# Single replacements in a nanobody against an Entomospira thioredoxin family protein

The starting design is a 121-residue nanobody (VHH) that has no reliably predicted position on its target, a thioredoxin family protein from Entomospira.

Target sequence: MRITILGTGSTYCLALQEQIENILTRHQRAARINIENDMDTIATYDVNITPAIVRNGVLVYDKGYPISMEQLERILLG

Starting design: QVQLVESGGGLVQAGGSLRLSCAASGFTLSSAITYWYRQAPGKEREWVAAIEPGDGSTRYADSVKGRFTISRDNAKNTVYLQMNSLKPEDTAVYYCNVKRKISPGNKEIYWGQGTQVTVSA

Predicted complex (target, then binder):
Amino acid sequence: MRITILGTGSTYCLALQEQIENILTRHQRAARINIENDMDTIATYDVNITPAIVRNGVLVYDKGYPISMEQLERILLG
Amino acid sequence: QVQLVESGGGLVQAGGSLRLSCAASGFTLSSAITYWYRQAPGKEREWVAAIEPGDGSTRYADSVKGRFTISRDNAKNTVYLQMNSLKPEDTAVYYCNVKRKISPGNKEIYWGQGTQVTVSA
């Protein structure tokens, strides 16, 4: 699976990346996880609140940080 | 394509030894963190050992310290788990896991298919 975090590369984006990595490791999922911080590229996803999460090219979360562990697991695994 | 292939599992008597191998293709293990995990029937997967890129610093779960040794052979692009003084509770499928940091904000996670270790009393 491919996970893209949309955001300016702030501390919140790094924390979210670490949370995603830990969840996917616990659930034995292969993934590529990147932070996209280019504002022109972020704009193509039509989001209003960052950080946002794109899973396999589909926007799945756009309510910013923090996110609950339970909701994050549902987004990554559902 | 990145691939991880575990081997070396089998049936062994308690007190015995096995060496597991994790051979990688499509990238260089010395540039990534390699982990061993195991999963016993009906239990959650647990972390066993890790070896860092570069200098090869190692870490172990308390349950295996002093019995298991993780090592890396860069020429063969292979990570090993030497398992000594095996106990029935070590019975599990053992998985190789690799995490790569390509750049700041770009990470990859890969898994092998696993190798079965069965320790008889």

All structures and outcomes here are computed, not measured, and real binding may differ. Residues are numbered sequentially along each chain, not by an antibody scheme. Every replacement is made in the binder, on the running best.

## Round 1: K107R

K107R gives stronger predicted binding than the starting design and is carried forward. The binder now takes a defined position, with R107, in its CDR3 loop, forming salt bridges to E18 and E21 on a target helix. R107 also packs against and hydrogen-bonds to target Q17, while its backbone pairs with target strand residue I33. Lysine has the same charge, so the gain probably reflects arginine's broader hydrogen-bonding group.

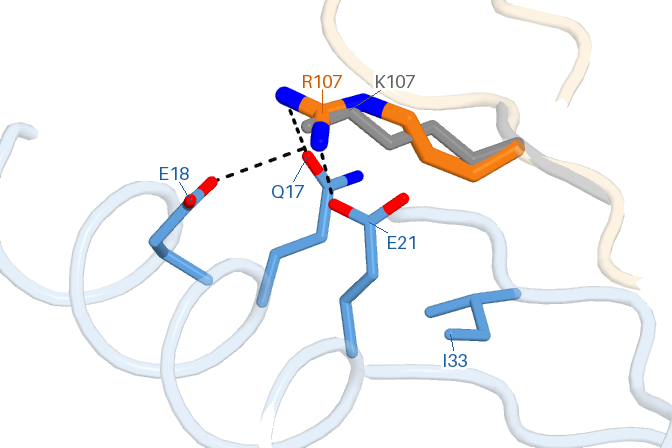
K107R, with the old side chain in gray, the new one in orange, and target Q17, E18, E21 and I33 in blue. Only one of the repeated predictions is pictured each time, with dashes for its possible hydrogen bonds; a bond that most other predictions lack is treated as absent in the text.

## Round 2: N106V

In this model, N106V appears to leave the binder far better at binding the target, and it is kept. Both residues at this CDR3 position only graze target Q17, I33 and N34, and valine also brushes target R32. Elsewhere, the backbone of binder G105 gains a hydrogen bond to target Q17, while binder framework residue R45 loses its hydrogen bonds to the target backbone at T25 and R26. Valine favors an extended backbone, so it may help shape the loop to lie along the target strand.

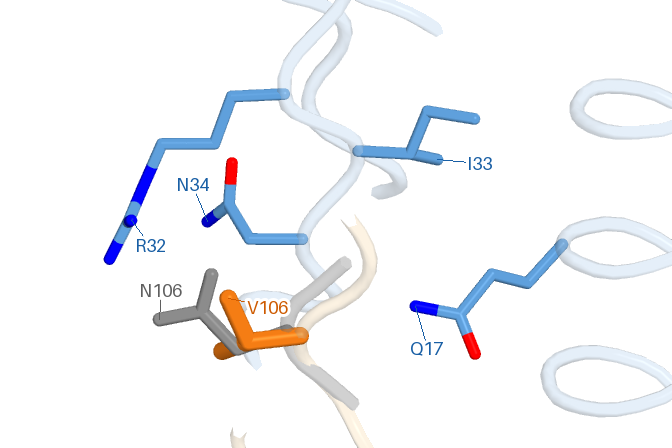
N106V beside target Q17, R32, I33 and N34.

## Round 3: I102F

The I102F change is predicted to hurt binding and is dropped. Isoleucine and phenylalanine at this CDR3 position both make only marginal contact with target R32, so the contacts do not explain the loss.

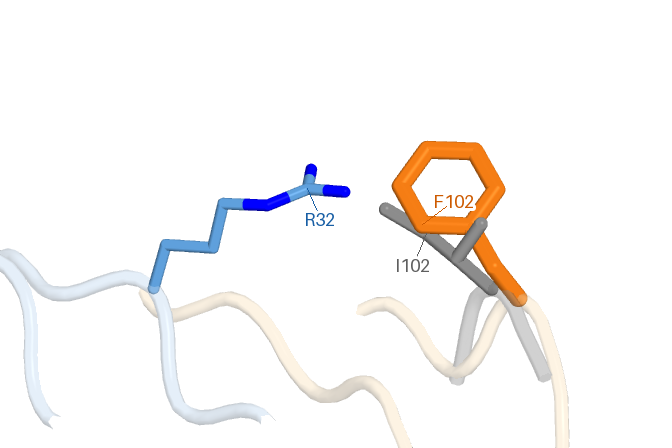
I102F beside target R32.

## Round 4: Y110F

Y110F is about equivalent to the running best in predicted binding, and tyrosine stays. With or without its hydroxyl, this CDR3 residue only skims target A30, which suggests that the hydroxyl contributes little.

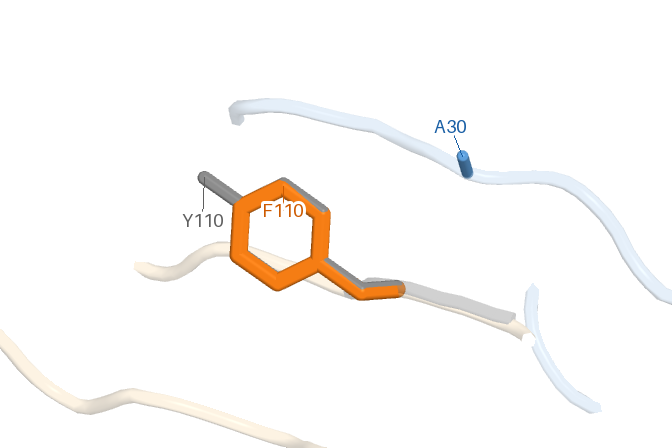
Y110F beside target A30.

## Round 5: P104T

In this model, P104T appears to leave binding no better or worse, and it is not kept. The CDR3 proline lightly touches target L14 and Q17, and threonine keeps only the faint contact with L14. The rigid proline ring seems dispensable here.

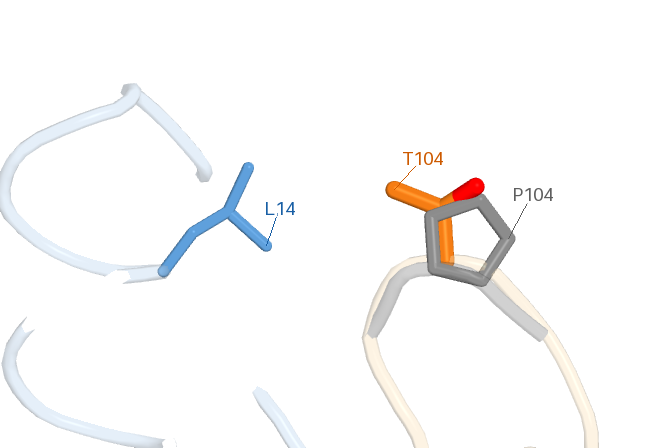
P104T beside target L14.

## Round 6: I109Q

The I109Q change hurts predicted binding severely and is dropped. The CDR3 isoleucine rests against target E21 and pairs its backbone with target A31. Glutamine keeps that pairing and trades the packing for hydrogen bonds to target T25 and the backbone of target E21 and R29. Binder R45 also gains hydrogen bonds to target Q28 and the backbone of target T25 and R26. These polar contacts apparently cannot make up for a well-fitted nonpolar side chain.

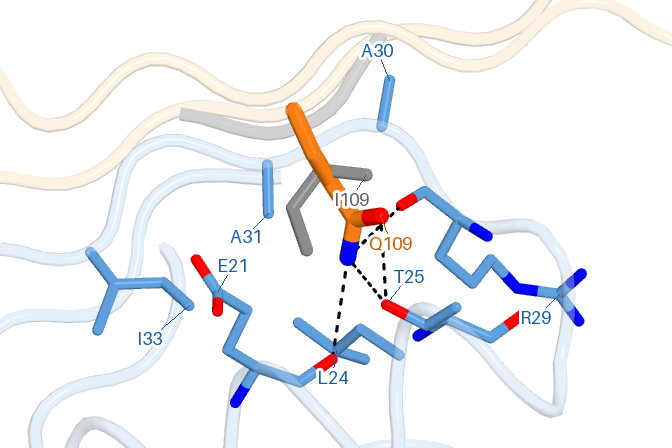
I109Q among target E21, L24, T25, R29, A30, A31 and I33.

## Round 7: R107A

R107A is predicted to bind far more weakly than the running best, so arginine stays. A methyl group cannot supply arginine's salt bridge to target E21 or its side-chain contacts with target Q17, and the binder can no longer be placed reliably. This suggests that R107 is an anchor.

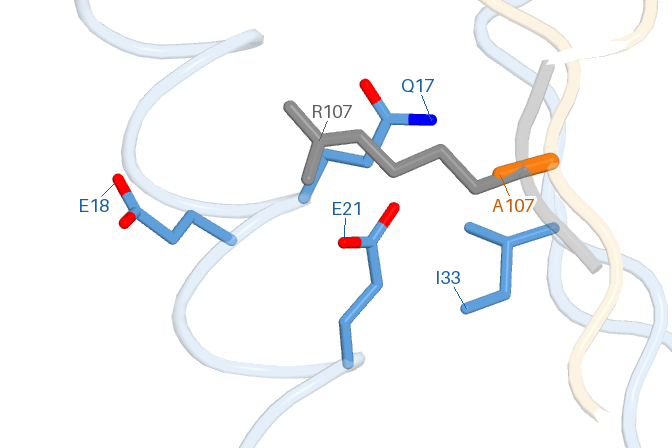
R107A beside target Q17, E18, E21 and I33.

## Round 8: K99F

In this model, K99F appears to leave the binder far worse at binding, and it is discarded. The CDR3 lysine lies against target helix residues E21 and T25, whereas the phenylalanine variant finds no settled position. A flexible, positive side chain probably suits this partly acidic surface better than a rigid ring does.

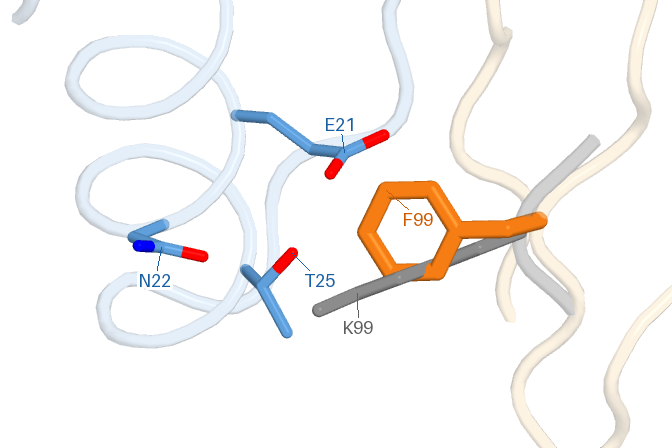
K99F laid onto the earlier design's pose, with target E21, N22 and T25.

## Round 9: I109V

The I109V change is expected to hurt binding greatly and is not kept. Valine is branched and nonpolar like isoleucine but one carbon smaller, and the modelled complex becomes uncertain. Packing against target E21 may require isoleucine's full reach.

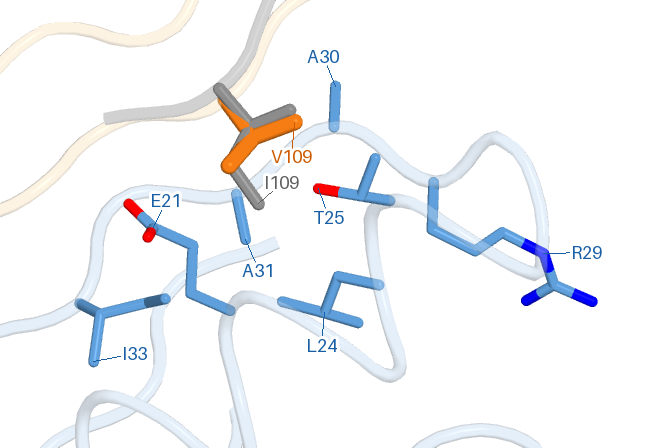
I109V among target E21, L24, T25, R29, A30, A31 and I33.

## Round 10: P104F

P104F roughly matches the running best in computed binding, and proline stays. The phenyl ring packs against target L14, which proline only grazes, but this closer nonpolar contact brings no evident benefit.

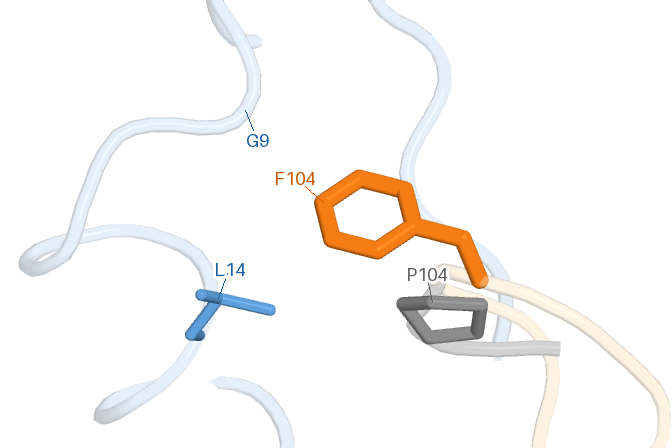
P104F beside target G9 and L14.

## Round 11: K99Y

In this model, K99Y appears to make binding much worse, and it is dropped. Lysine's packing against target E21 and T25 gives way to a complex with no dependable arrangement. Tyrosine fares like phenylalanine despite its hydroxyl, so either ring bulk or the lost charge could be responsible.

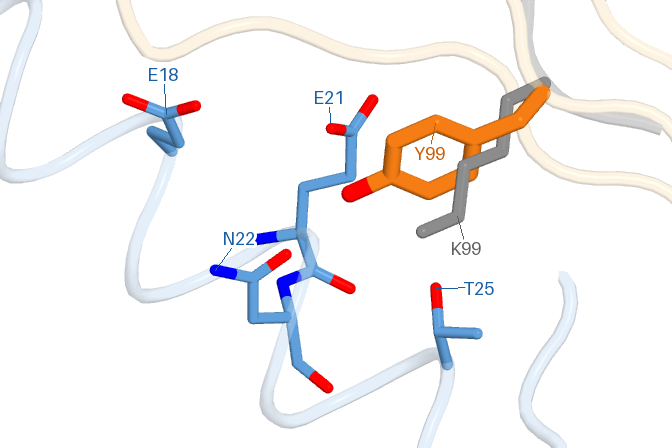
K99Y laid onto the earlier design's pose, with target E18, E21, N22 and T25.

## Round 12: I109R

The I109R change sharply hurts predicted binding and is discarded. Although isoleucine lies against the acidic target E21, a positive residue here leaves the binder without a clear placement. Arginine is plausibly too long and polar for the space.

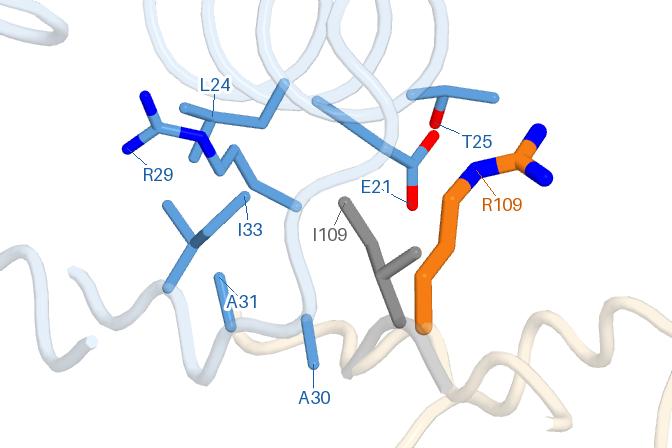
I109R laid onto the earlier design's pose, with target E21, L24, T25, R29, A30, A31 and I33.

## Round 13: P104R

P104R is about level with the running best in predicted binding and is not adopted. Arginine, like phenylalanine, turns proline's light touch on target L14 into packing. Small polar, aromatic and charged replacements all fare alike, suggesting that this side chain carries little of the interface.

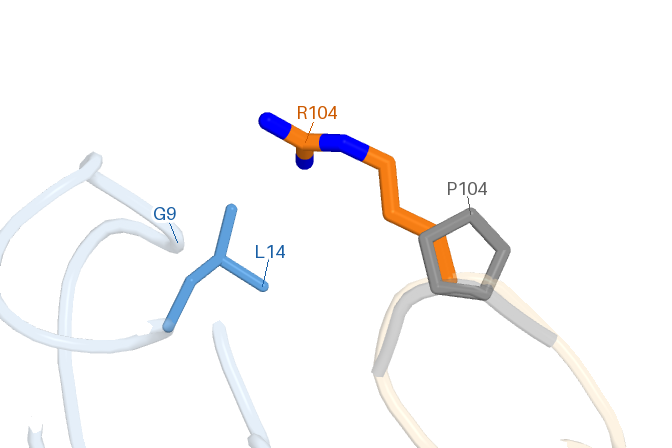
P104R beside target G9 and L14.

## Round 14: I109M

In this model, I109M appears to leave the binder far worse at binding, so isoleucine stays. Methionine keeps the backbone pairing with target A31 and extends the packing from target E21 to L24, T25, A30 and A31. Binder R45 also gains a hydrogen bond to the backbone of target R26. The wider contacts do not explain the loss, though a flexible, unbranched side chain may hold the local backbone less firmly.

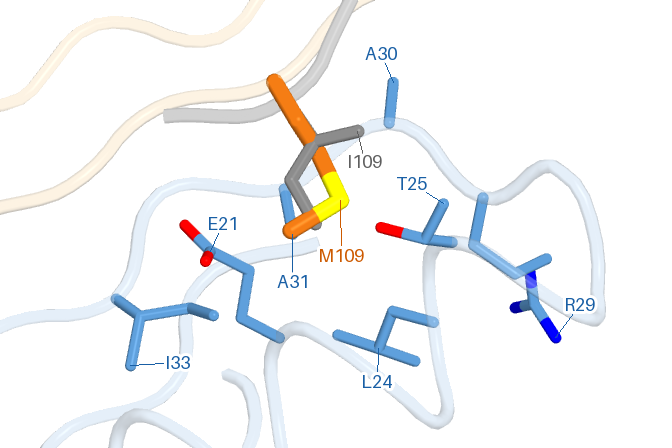
I109M among target E21, L24, T25, R29, A30, A31 and I33.

## Round 15: I109T

The I109T change is computed to hurt binding badly and is dropped. The binder has no well-defined position on the target. Threonine retains branching next to the backbone, but it is shorter and more polar than isoleucine and probably cannot reproduce the packing against target E21.

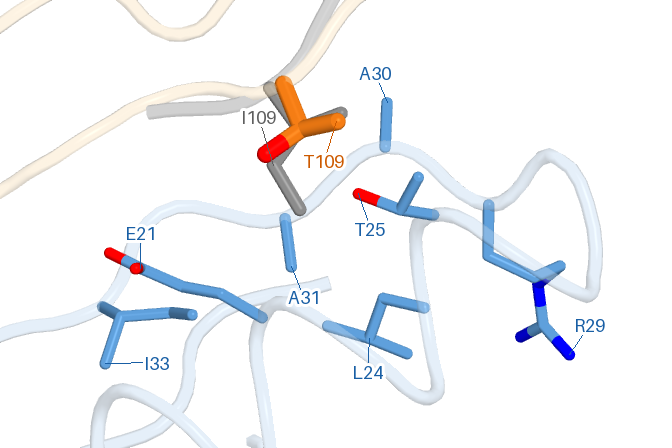
I109T among target E21, L24, T25, R29, A30, A31 and I33.

## Round 16: R107N

R107N is far weaker than the running best in predicted binding and is not kept. Asparagine preserves the backbone pairing with target I33, but loses the contacts with target Q17 and exchanges the salt bridge to target E21 for a hydrogen bond and packing. Binder K99 stops packing against target E21, while binder V106 gains packing against target N34. Together with the lysine and alanine results, this suggests that both arginine's charge and its shape matter.

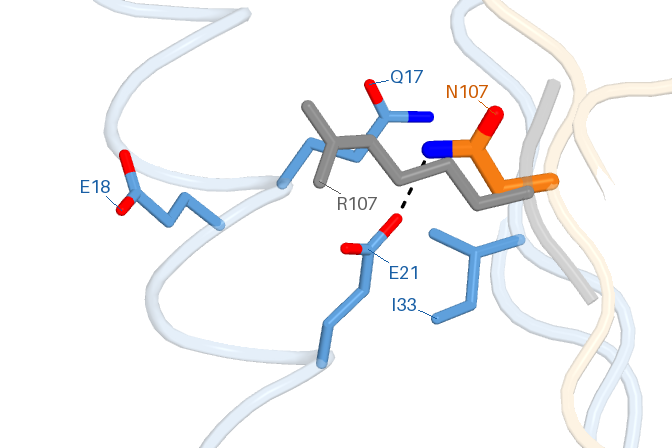
R107N beside target Q17, E18, E21 and I33.

## Round 17: G105M

In this model, G105M appears to leave the binder better at binding the target, and it joins the running best. The CDR3 glycine uses its backbone to hydrogen-bond with target Q17 and the backbone of target I35. Methionine retains these bonds and adds packing against target G9 and I35. The gain likely comes from covering nonpolar surface that glycine cannot reach.

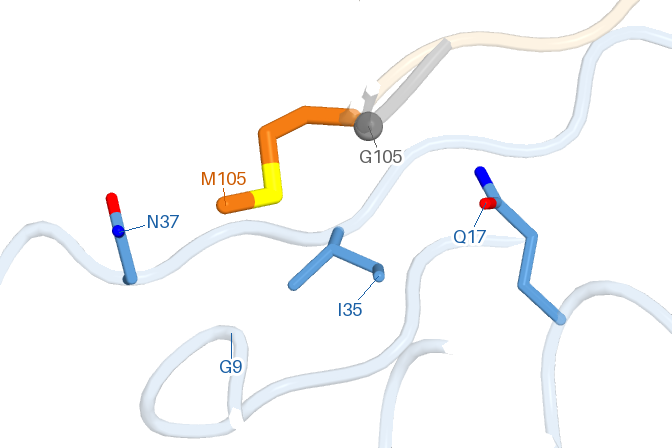
G105M beside target G9, Q17, I35 and N37.

## Round 18: I109P

The I109P change is predicted to hurt binding heavily and is discarded. In the running best, isoleucine packs against target E21 and L24 and pairs with the backbone of target A31, but with proline no reliable complex emerges. Proline lacks both isoleucine's shape and a backbone amide hydrogen, so it may disrupt packing and pairing together.

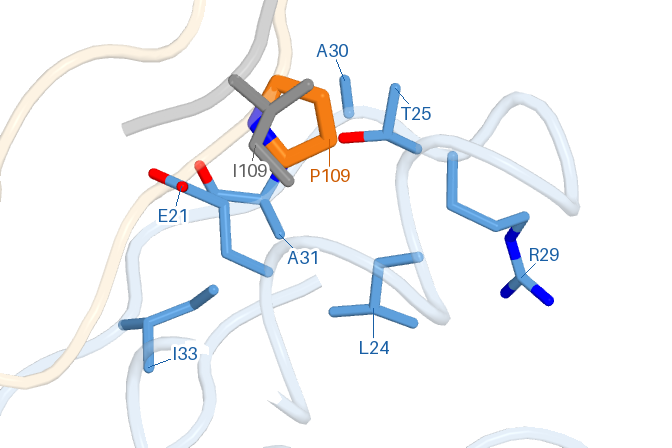
I109P laid onto the earlier design's pose, with target E21, L24, T25, R29, A30, A31 and I33.

## G105M, N106V and K107R together

The best design overall carries G105M, N106V and K107R. It is predicted to bind far better than the starting design, and its interface is modelled with confidence.

Final design: QVQLVESGGGLVQAGGSLRLSCAASGFTLSSAITYWYRQAPGKEREWVAAIEPGDGSTRYADSVKGRFTISRDNAKNTVYLQMNSLKPEDTAVYYCNVKRKISPMVREIYWGQGTQVTVSA

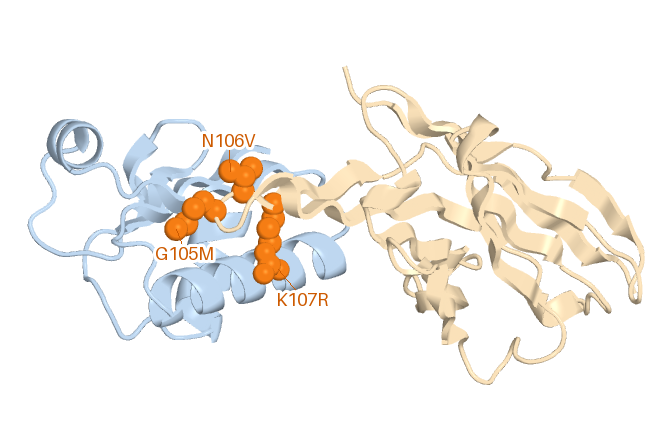
The whole final complex, with the target in pale blue, the binder in pale orange, and the side chains from G105M, N106V and K107R as orange spheres.

## What this target wants from a binder

The predictions favor a CDR3 that runs along the target strand, with binder positions 105, 107 and 109 forming backbone hydrogen bonds to target I35, I33 and A31, respectively. At 107 they favor arginine, which engages target Q17 and E21, over lysine, alanine or asparagine. At 109 they favor isoleucine against target E21 and L24, and the fit appears exacting: shorter, longer, polar and proline replacements all fare far worse, even when they add contacts.

Methionine is preferred to glycine at binder position 105, valine to asparagine at 106, and lysine to an aromatic ring at 99. The modelled interface also includes a salt bridge from binder E108 to target R32, and framework packing from binder R45 onto target Q28 and from binder W111 onto target T25 and Q28, although no round tests these positions.

The replacements tried at binder positions 104 and 110 make little predicted difference. Light contact does not guarantee such tolerance, however, and the predictions favor keeping isoleucine and avoiding phenylalanine at binder position 102.